# Fitting a minibinder to a deazaflavin-dependent oxidoreductase

A phenylalanine on a β-strand marks this site on a Nocardiopsaceae deazaflavin-dependent oxidoreductase of the nitroreductase family. Around it, the strands present leucines, isoleucines, threonines and several arginines. All structures and binding effects described here were computed, and none is an experimental finding.

Target sequence: MVNEPTKRFEATRLRRVADAVVSGFVKYGVCPPEMHLLTTRGRRSGFLRTTPVSVLDGENGRYLVSPYGEVNWVRNLRKDGFATLRRGGWIELVSVRETAPEEAGPALREYLDHGRAAIVAPYFDAPPEAPVEAFVAEADRHPVFRIVRSTTIRI

Starting binder: MKKTKAQKLLNLFKRKLDSKSINYLFAIEVFEASKGKVDDKIFIEFFKDSDEAVKEIIKEFEEEN

Predicted starting complex, target first:
Amino acid sequence: MVNEPTKRFEATRLRRVADAVVSGFVKYGVCPPEMHLLTTRGRRSGFLRTTPVSVLDGENGRYLVSPYGEVNWVRNLRKDGFATLRRGGWIELVSVRETAPEEAGPALREYLDHGRAAIVAPYFDAPPEAPVEAFVAEADRHPVFRIVRSTTIRI
Amino acid sequence: MKKTKAQKLLNLFKRKLDSKSINYLFAIEVFEASKGKVDDKIFIEFFKDSDEAVKEIIKEFEEEN
């Protein structure tokens, strides 16, 4: 039966790159400006879980994007709809709404067109120059959450 | 030693919410990350549209403060 990912990048290499960026972010306050620490409540454990994510500050809104599909933070966020984001001297309390493919597609195209494309491009079938409809068509493989409420606190 | 309004609100969350409540857990995270300096009005604004238990806690808090 067909359950093969169309394009799979070595998870270990991507994880090592993401971990290096997070370490720089946490230790020295230096990171790409889109990198945040996302904290969700584990849906089974009930304990908080923290992972690095890229936040898209897009033309139509701010989004959390999982290029990799339904990873643990996606599952947690689908259940609760609430999370925190932390970067530098700021913590942000957010509520989110998962987007329909028609909203997700433009966000995914914009996400891929930014400077992070080299790391995440292998997870997309569509290249950055493809029409937005191509990203709508694969949106179910790349969950996108819109940040609909945000309160930012300096710490 | 006088507790801040944010600490008083966090204490109400602790007494009235389950220990694994997401609202309580995130209130703790924000309070600790801010070293206790978060404004209670920020908590109220974010949590006021949460579940009914949280709405009742905020109502009680506002009546006392």

The 65-residue binder began with its second helix against these strands. Its I22, L25, F26 and E29 covered the area around target R41, L48, F82 and T84, while V30 and A33 reached I153 and I155. From the third helix, F46 and F47 met target L93. Each variant carried one change to the binder and was compared with the reference, the best design up to that point.

## Variant 1

D to P at position 18 left the ranking essentially unchanged, and the starting design remained the reference. Neither residue held a steady contact with the target from this loop, which apparently tolerated proline's restricted backbone.

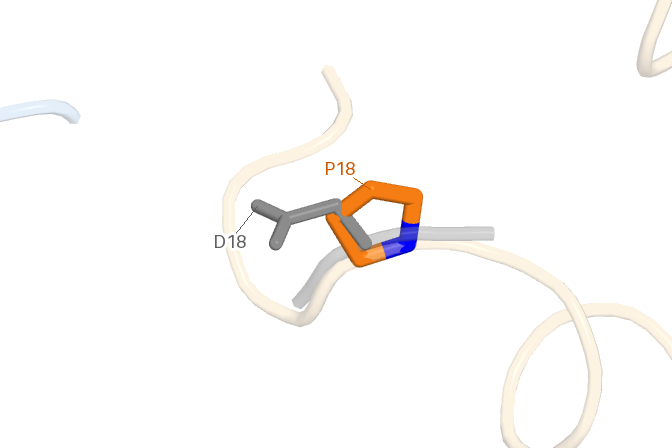
D to P at binder position 18, with no target residue near enough to draw; close-ups show the old side chain in gray, the new in orange and target residues in blue. Each close-up shows one of several predicted models, with close polar atoms joined by dashes; the text follows the consensus of the predictions, so the two can differ.

## Variant 2

S to K at position 34 ranked lower. The serine had only grazed target I155, whereas lysine lay against I153 and I155 and hydrogen-bonded to the R154 backbone. However, binder K20 lost its packing on G46, and F26 lost T39 and T40, so the gain at this edge may have cost a better fit elsewhere.

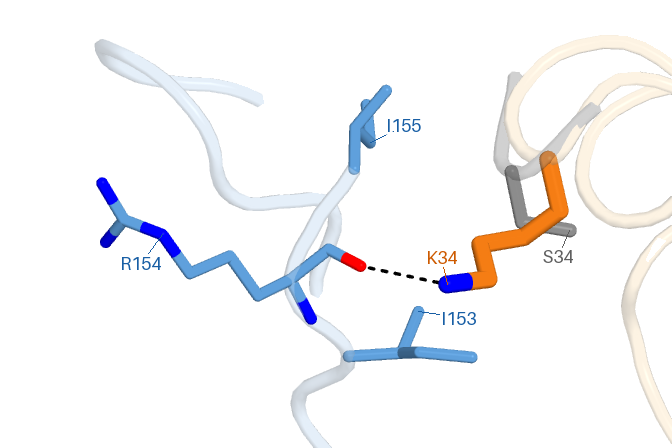
S to K at position 34, with target I153, R154 and I155.

## Variant 3

With I to T at position 22, the binder was far less likely to bind, by the model. Isoleucine had rested against target R41, D80 and F82; with threonine, no reliable placement emerged. A shorter, more polar side chain probably covered the phenylalanine ring poorly.

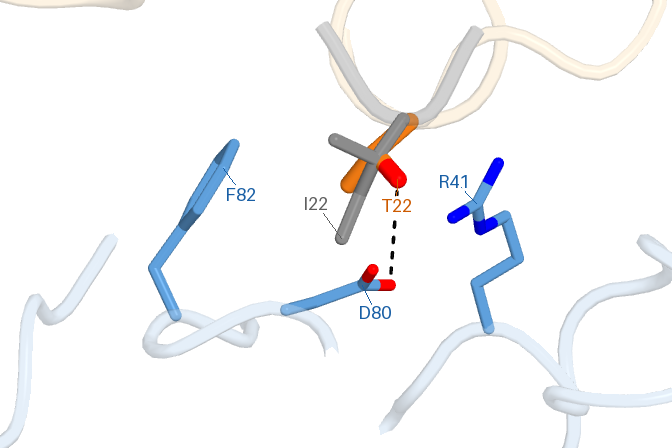
I to T at position 22, with target R41, D80 and F82.

## Variant 4

K to E at position 20 was computed to be unfavorable. The backbone hydrogen bond to target R41 survived, but the bond to the S45 backbone and the packing on G46 disappeared. Lysine can donate a hydrogen bond to a backbone carbonyl and glutamate cannot, which may explain the loss.

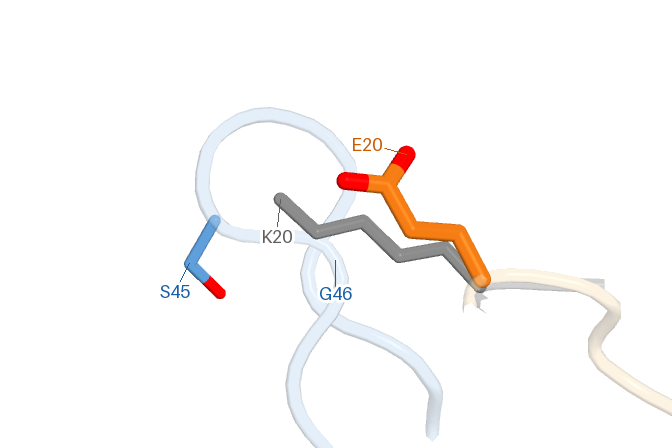
K to E at position 20, with target S45 and G46.

## Variant 5

L to A at position 25 was expected to hurt badly. Leucine had spanned target R41 and L48, and the alanine variant could not be positioned with confidence. A methyl group was presumably too short to reach across them.

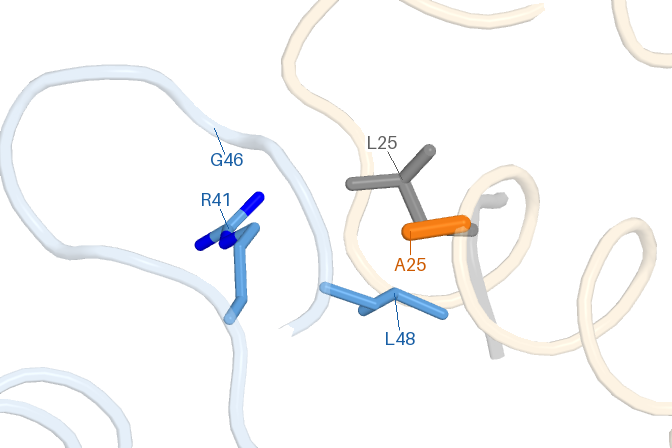
L to A at position 25, with target R41, G46 and L48.

## Variant 6

K to N at position 35 ranked higher and became the new reference. Neither side chain engaged the target steadily, so the contacts did not explain the gain. Asparagine often suits turns and might have favored the shape of this binder loop.

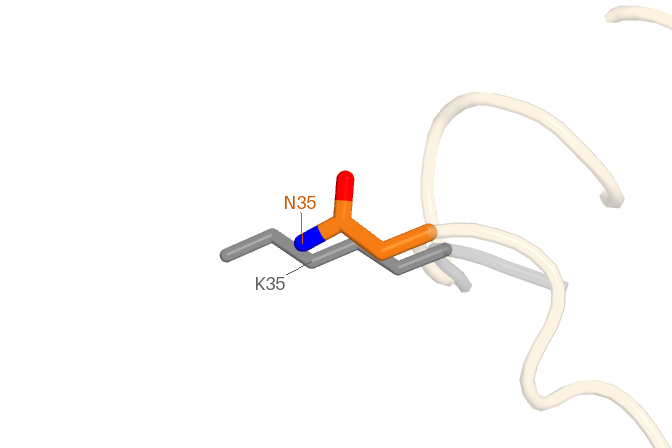
K to N at position 35, with no target residue close enough to draw.

## Variant 7

A to Y at position 33 was inferior by the score. Alanine had touched only target I155; tyrosine added R86, I91 and a hydrogen bond to the G88 backbone, while binder E29 gained a salt bridge to R86. These extra contacts did not account for the result, though the ring may have been too bulky here.

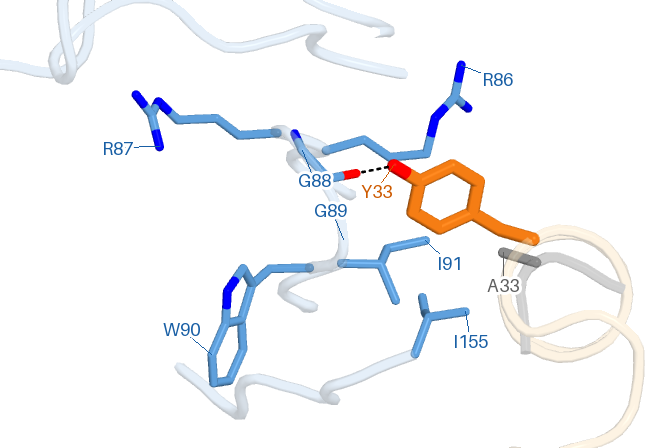
A to Y at position 33, with target residues including R86, G88, I91 and I155.

## Variant 8

The model made F to Y at position 31 less likely to bind. Neither ring had a lasting contact with the target, so any effect of the added hydroxyl was probably indirect, perhaps through the binder's own packing.

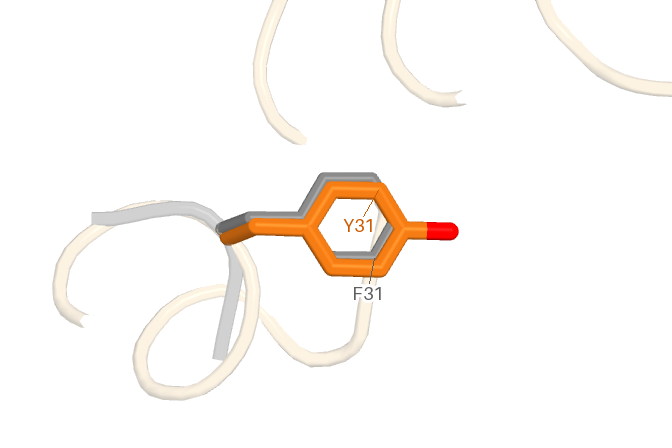
F to Y at position 31, with no target residue within drawing range.

## Variant 9

A to G at position 33 ranked far lower, and the model no longer settled on a trustworthy complex. Glycine removed the methyl group that had met target I155. It also tends to destabilize helices, and either effect could have contributed.

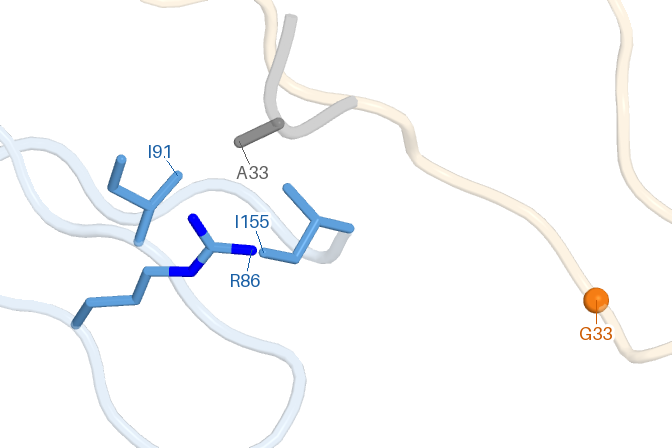
A to G at position 33, laid onto the earlier design's pose, with target R86, I91 and I155.

## Variant 10

K to E at position 48 was expected to hurt. The loop lysine had just brushed target R149, and glutamate formed no steady contact at all. An acid near an arginine looks attractive, but no salt bridge appeared, and the reason for the decline was unclear.

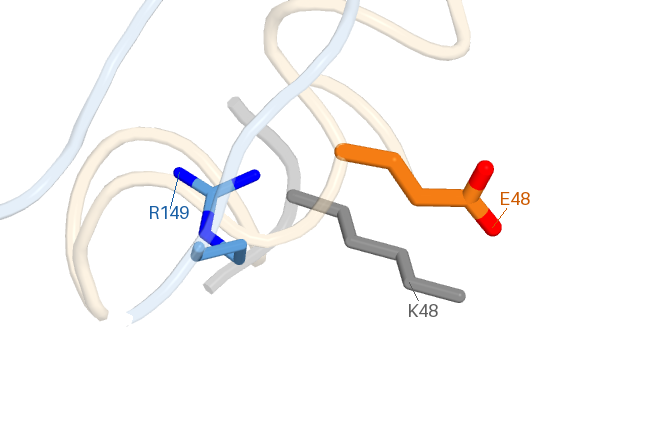
K to E at position 48, with target R149.

## Variant 11

A to S at position 33 was computed to be unfavorable, although serine kept the contact with target I155. Its hydroxyl probably suited that nonpolar neighbor less well, and serine favors helices less than alanine does. Together with tyrosine and glycine, this suggested a preference for a small, nonpolar helix former.

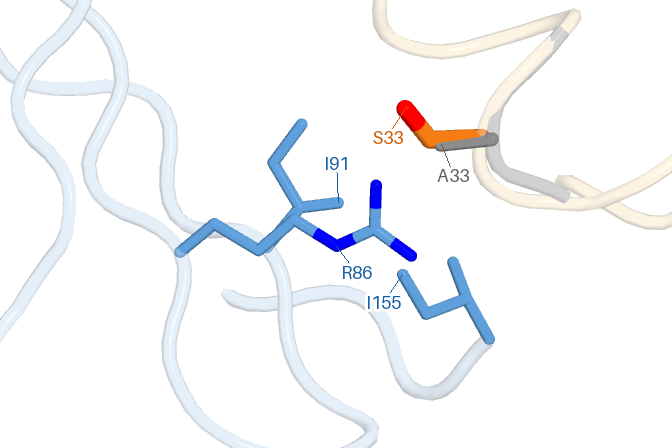
A to S at position 33, with target R86, I91 and I155.

## Variant 12

By the score, E to N at position 29 was greatly inferior. Glutamate had packed against target T39, T84 and I91 and hydrogen-bonded to T84, whereas the asparagine variant had no dependable binding arrangement. Lost reach, lost charge or weaker helix formation could each have mattered.

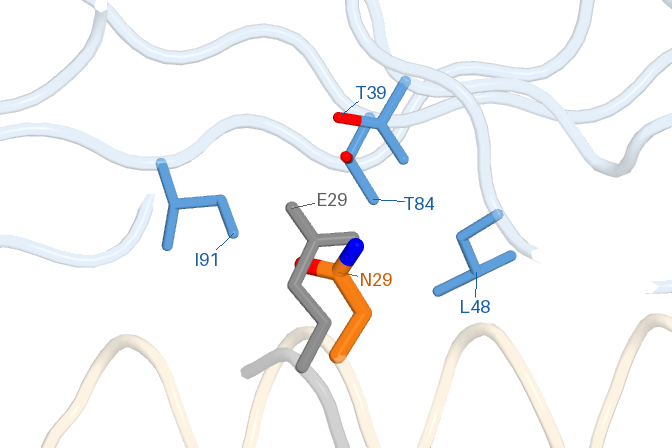
E to N at position 29, with target T39, L48, T84 and I91.

## Variant 13

F to N at position 26 made binding far less likely, by the model. The ring had occupied the middle of the site, among target T39, L48, F82, A83, T84 and L93. Asparagine left the binder's placement uncertain, probably because a small amide was a poor cover for this largely nonpolar patch.

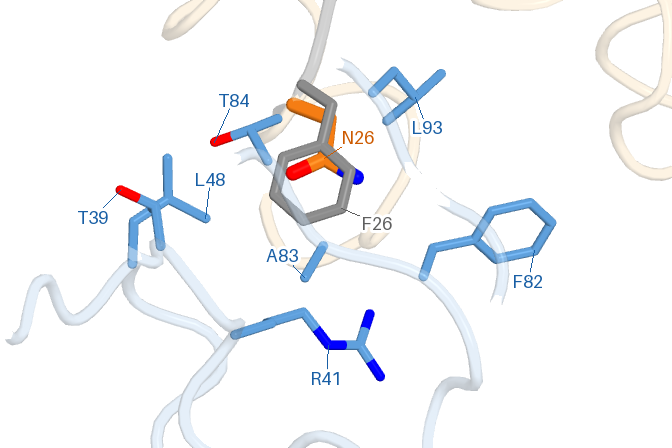
F to N at position 26, with target residues including L48, F82, T84 and L93.

## Variant 14

L to E at position 25 was computed to be strongly unfavorable. Leucine's packing on target R41 and L48 gave way to a complex the model could not place reliably. Although glutamate could in principle pair with R41, the position seemed to need hydrocarbon against L48 and the arginine's stem.

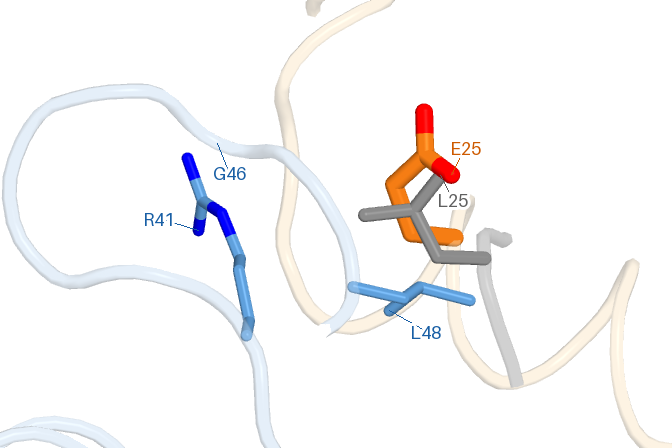
L to E at position 25, with target R41, G46 and L48.

## Variant 15

D to Y at position 49 ranked lower. The aspartate had formed a salt bridge with target R149 in the starting design but made only glancing contact in the reference, as did tyrosine. The contacts therefore said little, although losing a negative charge near the arginine was a plausible cost.

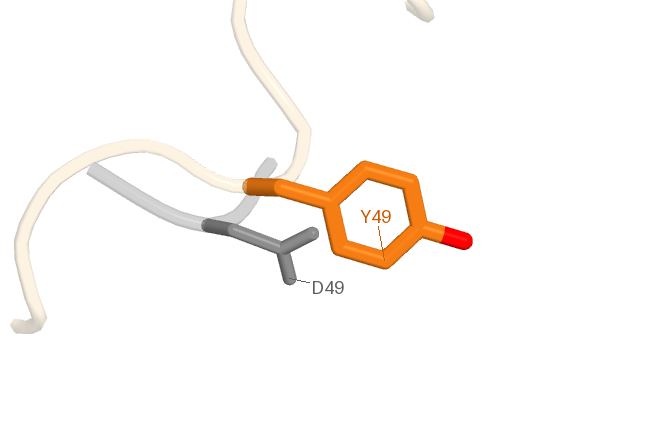
D to Y at position 49, with the old binder laid onto the new pose and no target residue near enough to draw.

## Variant 16

L to V at position 25 was expected to hurt severely, and again no convincing placement was found. Valine is nonpolar, but it is shorter than leucine and less comfortable in a helix. With alanine and glutamate, it suggested that covering target R41 and L48 required both length and nonpolar character.

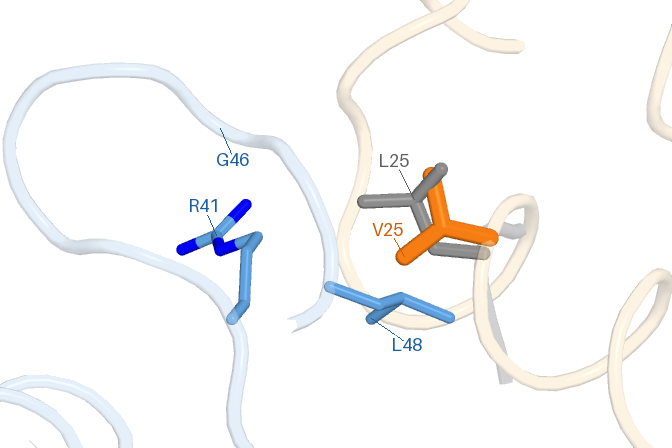
L to V at position 25, with target R41, G46 and L48.

## Variant 17

F to L at position 26 was superior by the score and joined N35 in the new reference. Leucine gave up target T39 but retained L48, F82, A83, T84 and L93, while binder F46 gained packing on F82, S95 and R149. Unlike asparagine, leucine kept the patch nonpolar, and its smaller size may have let the third helix settle closer.

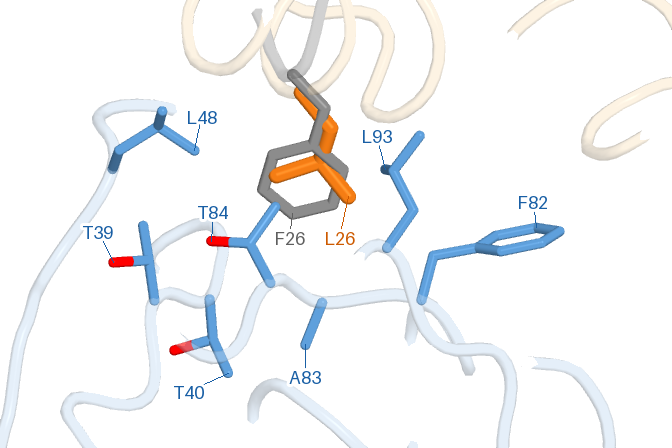
F to L at position 26, with target residues including T39, L48, F82, T84 and L93.

## Variant 18

L to E at position 25, now alongside L26, ranked far lower. Where leucine had packed, glutamate only skimmed target R41, G46 and L48. Binder K20 lost its contacts with S45 and G46, and L26 lost L48, suggesting that this end of the interface had loosened. A new salt bridge from binder E45 to target R149 did not compensate.

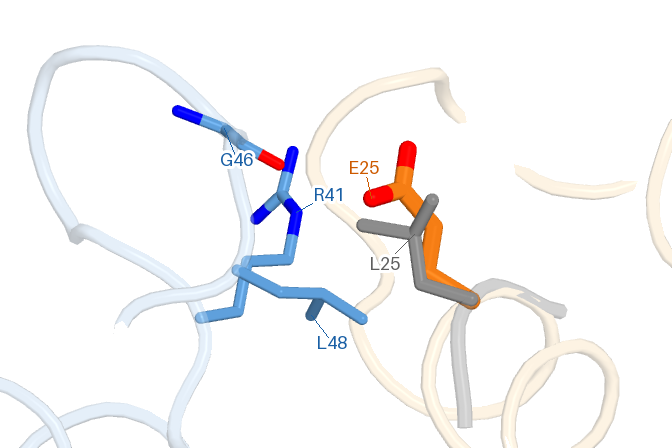
L to E at position 25 in the L26 design, with target R41, G46 and L48.

## The best design

Variant 17 was the best overall, carrying K to N at position 35 and F to L at position 26. It ranked far higher than the starting design, and its interface was predicted with confidence.

Final binder: MKKTKAQKLLNLFKRKLDSKSINYLLAIEVFEASNGKVDDKIFIEFFKDSDEAVKEIIKEFEEEN

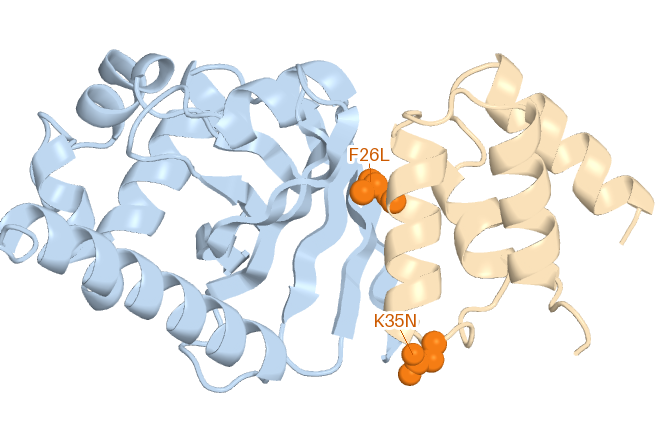
The final complex, with the target in pale blue, the binder in pale orange and the changed side chains N35 and L26 as orange spheres.

## What this target wants

The predictions favored a nonpolar face on the binder's second helix: I22 against target F82, L25 across R41 and L48, and L26 between L48, F82 and L93. Position 26 preferred leucine to phenylalanine. Beside this core, they favored a long glutamate at 29 bonding to target T84, a lysine at 20 reaching the S45 backbone, and a small alanine at 33 against I155. Asparagine was preferred to lysine at 35, away from the interface.

Binder V30, V38 and I42 covered target I153, while F46 and F47 covered F82 and L93, though none was varied. D49 paired with R149 in the final model.

The predictions argued most strongly against polar residues at 22, 25 and 26, shorter ones at 25 and 29, and glycine at 33. Larger side chains at 33 and 34 added contacts yet ranked lower, as did acids introduced at 20, 25 and 48, despite the site's arginines.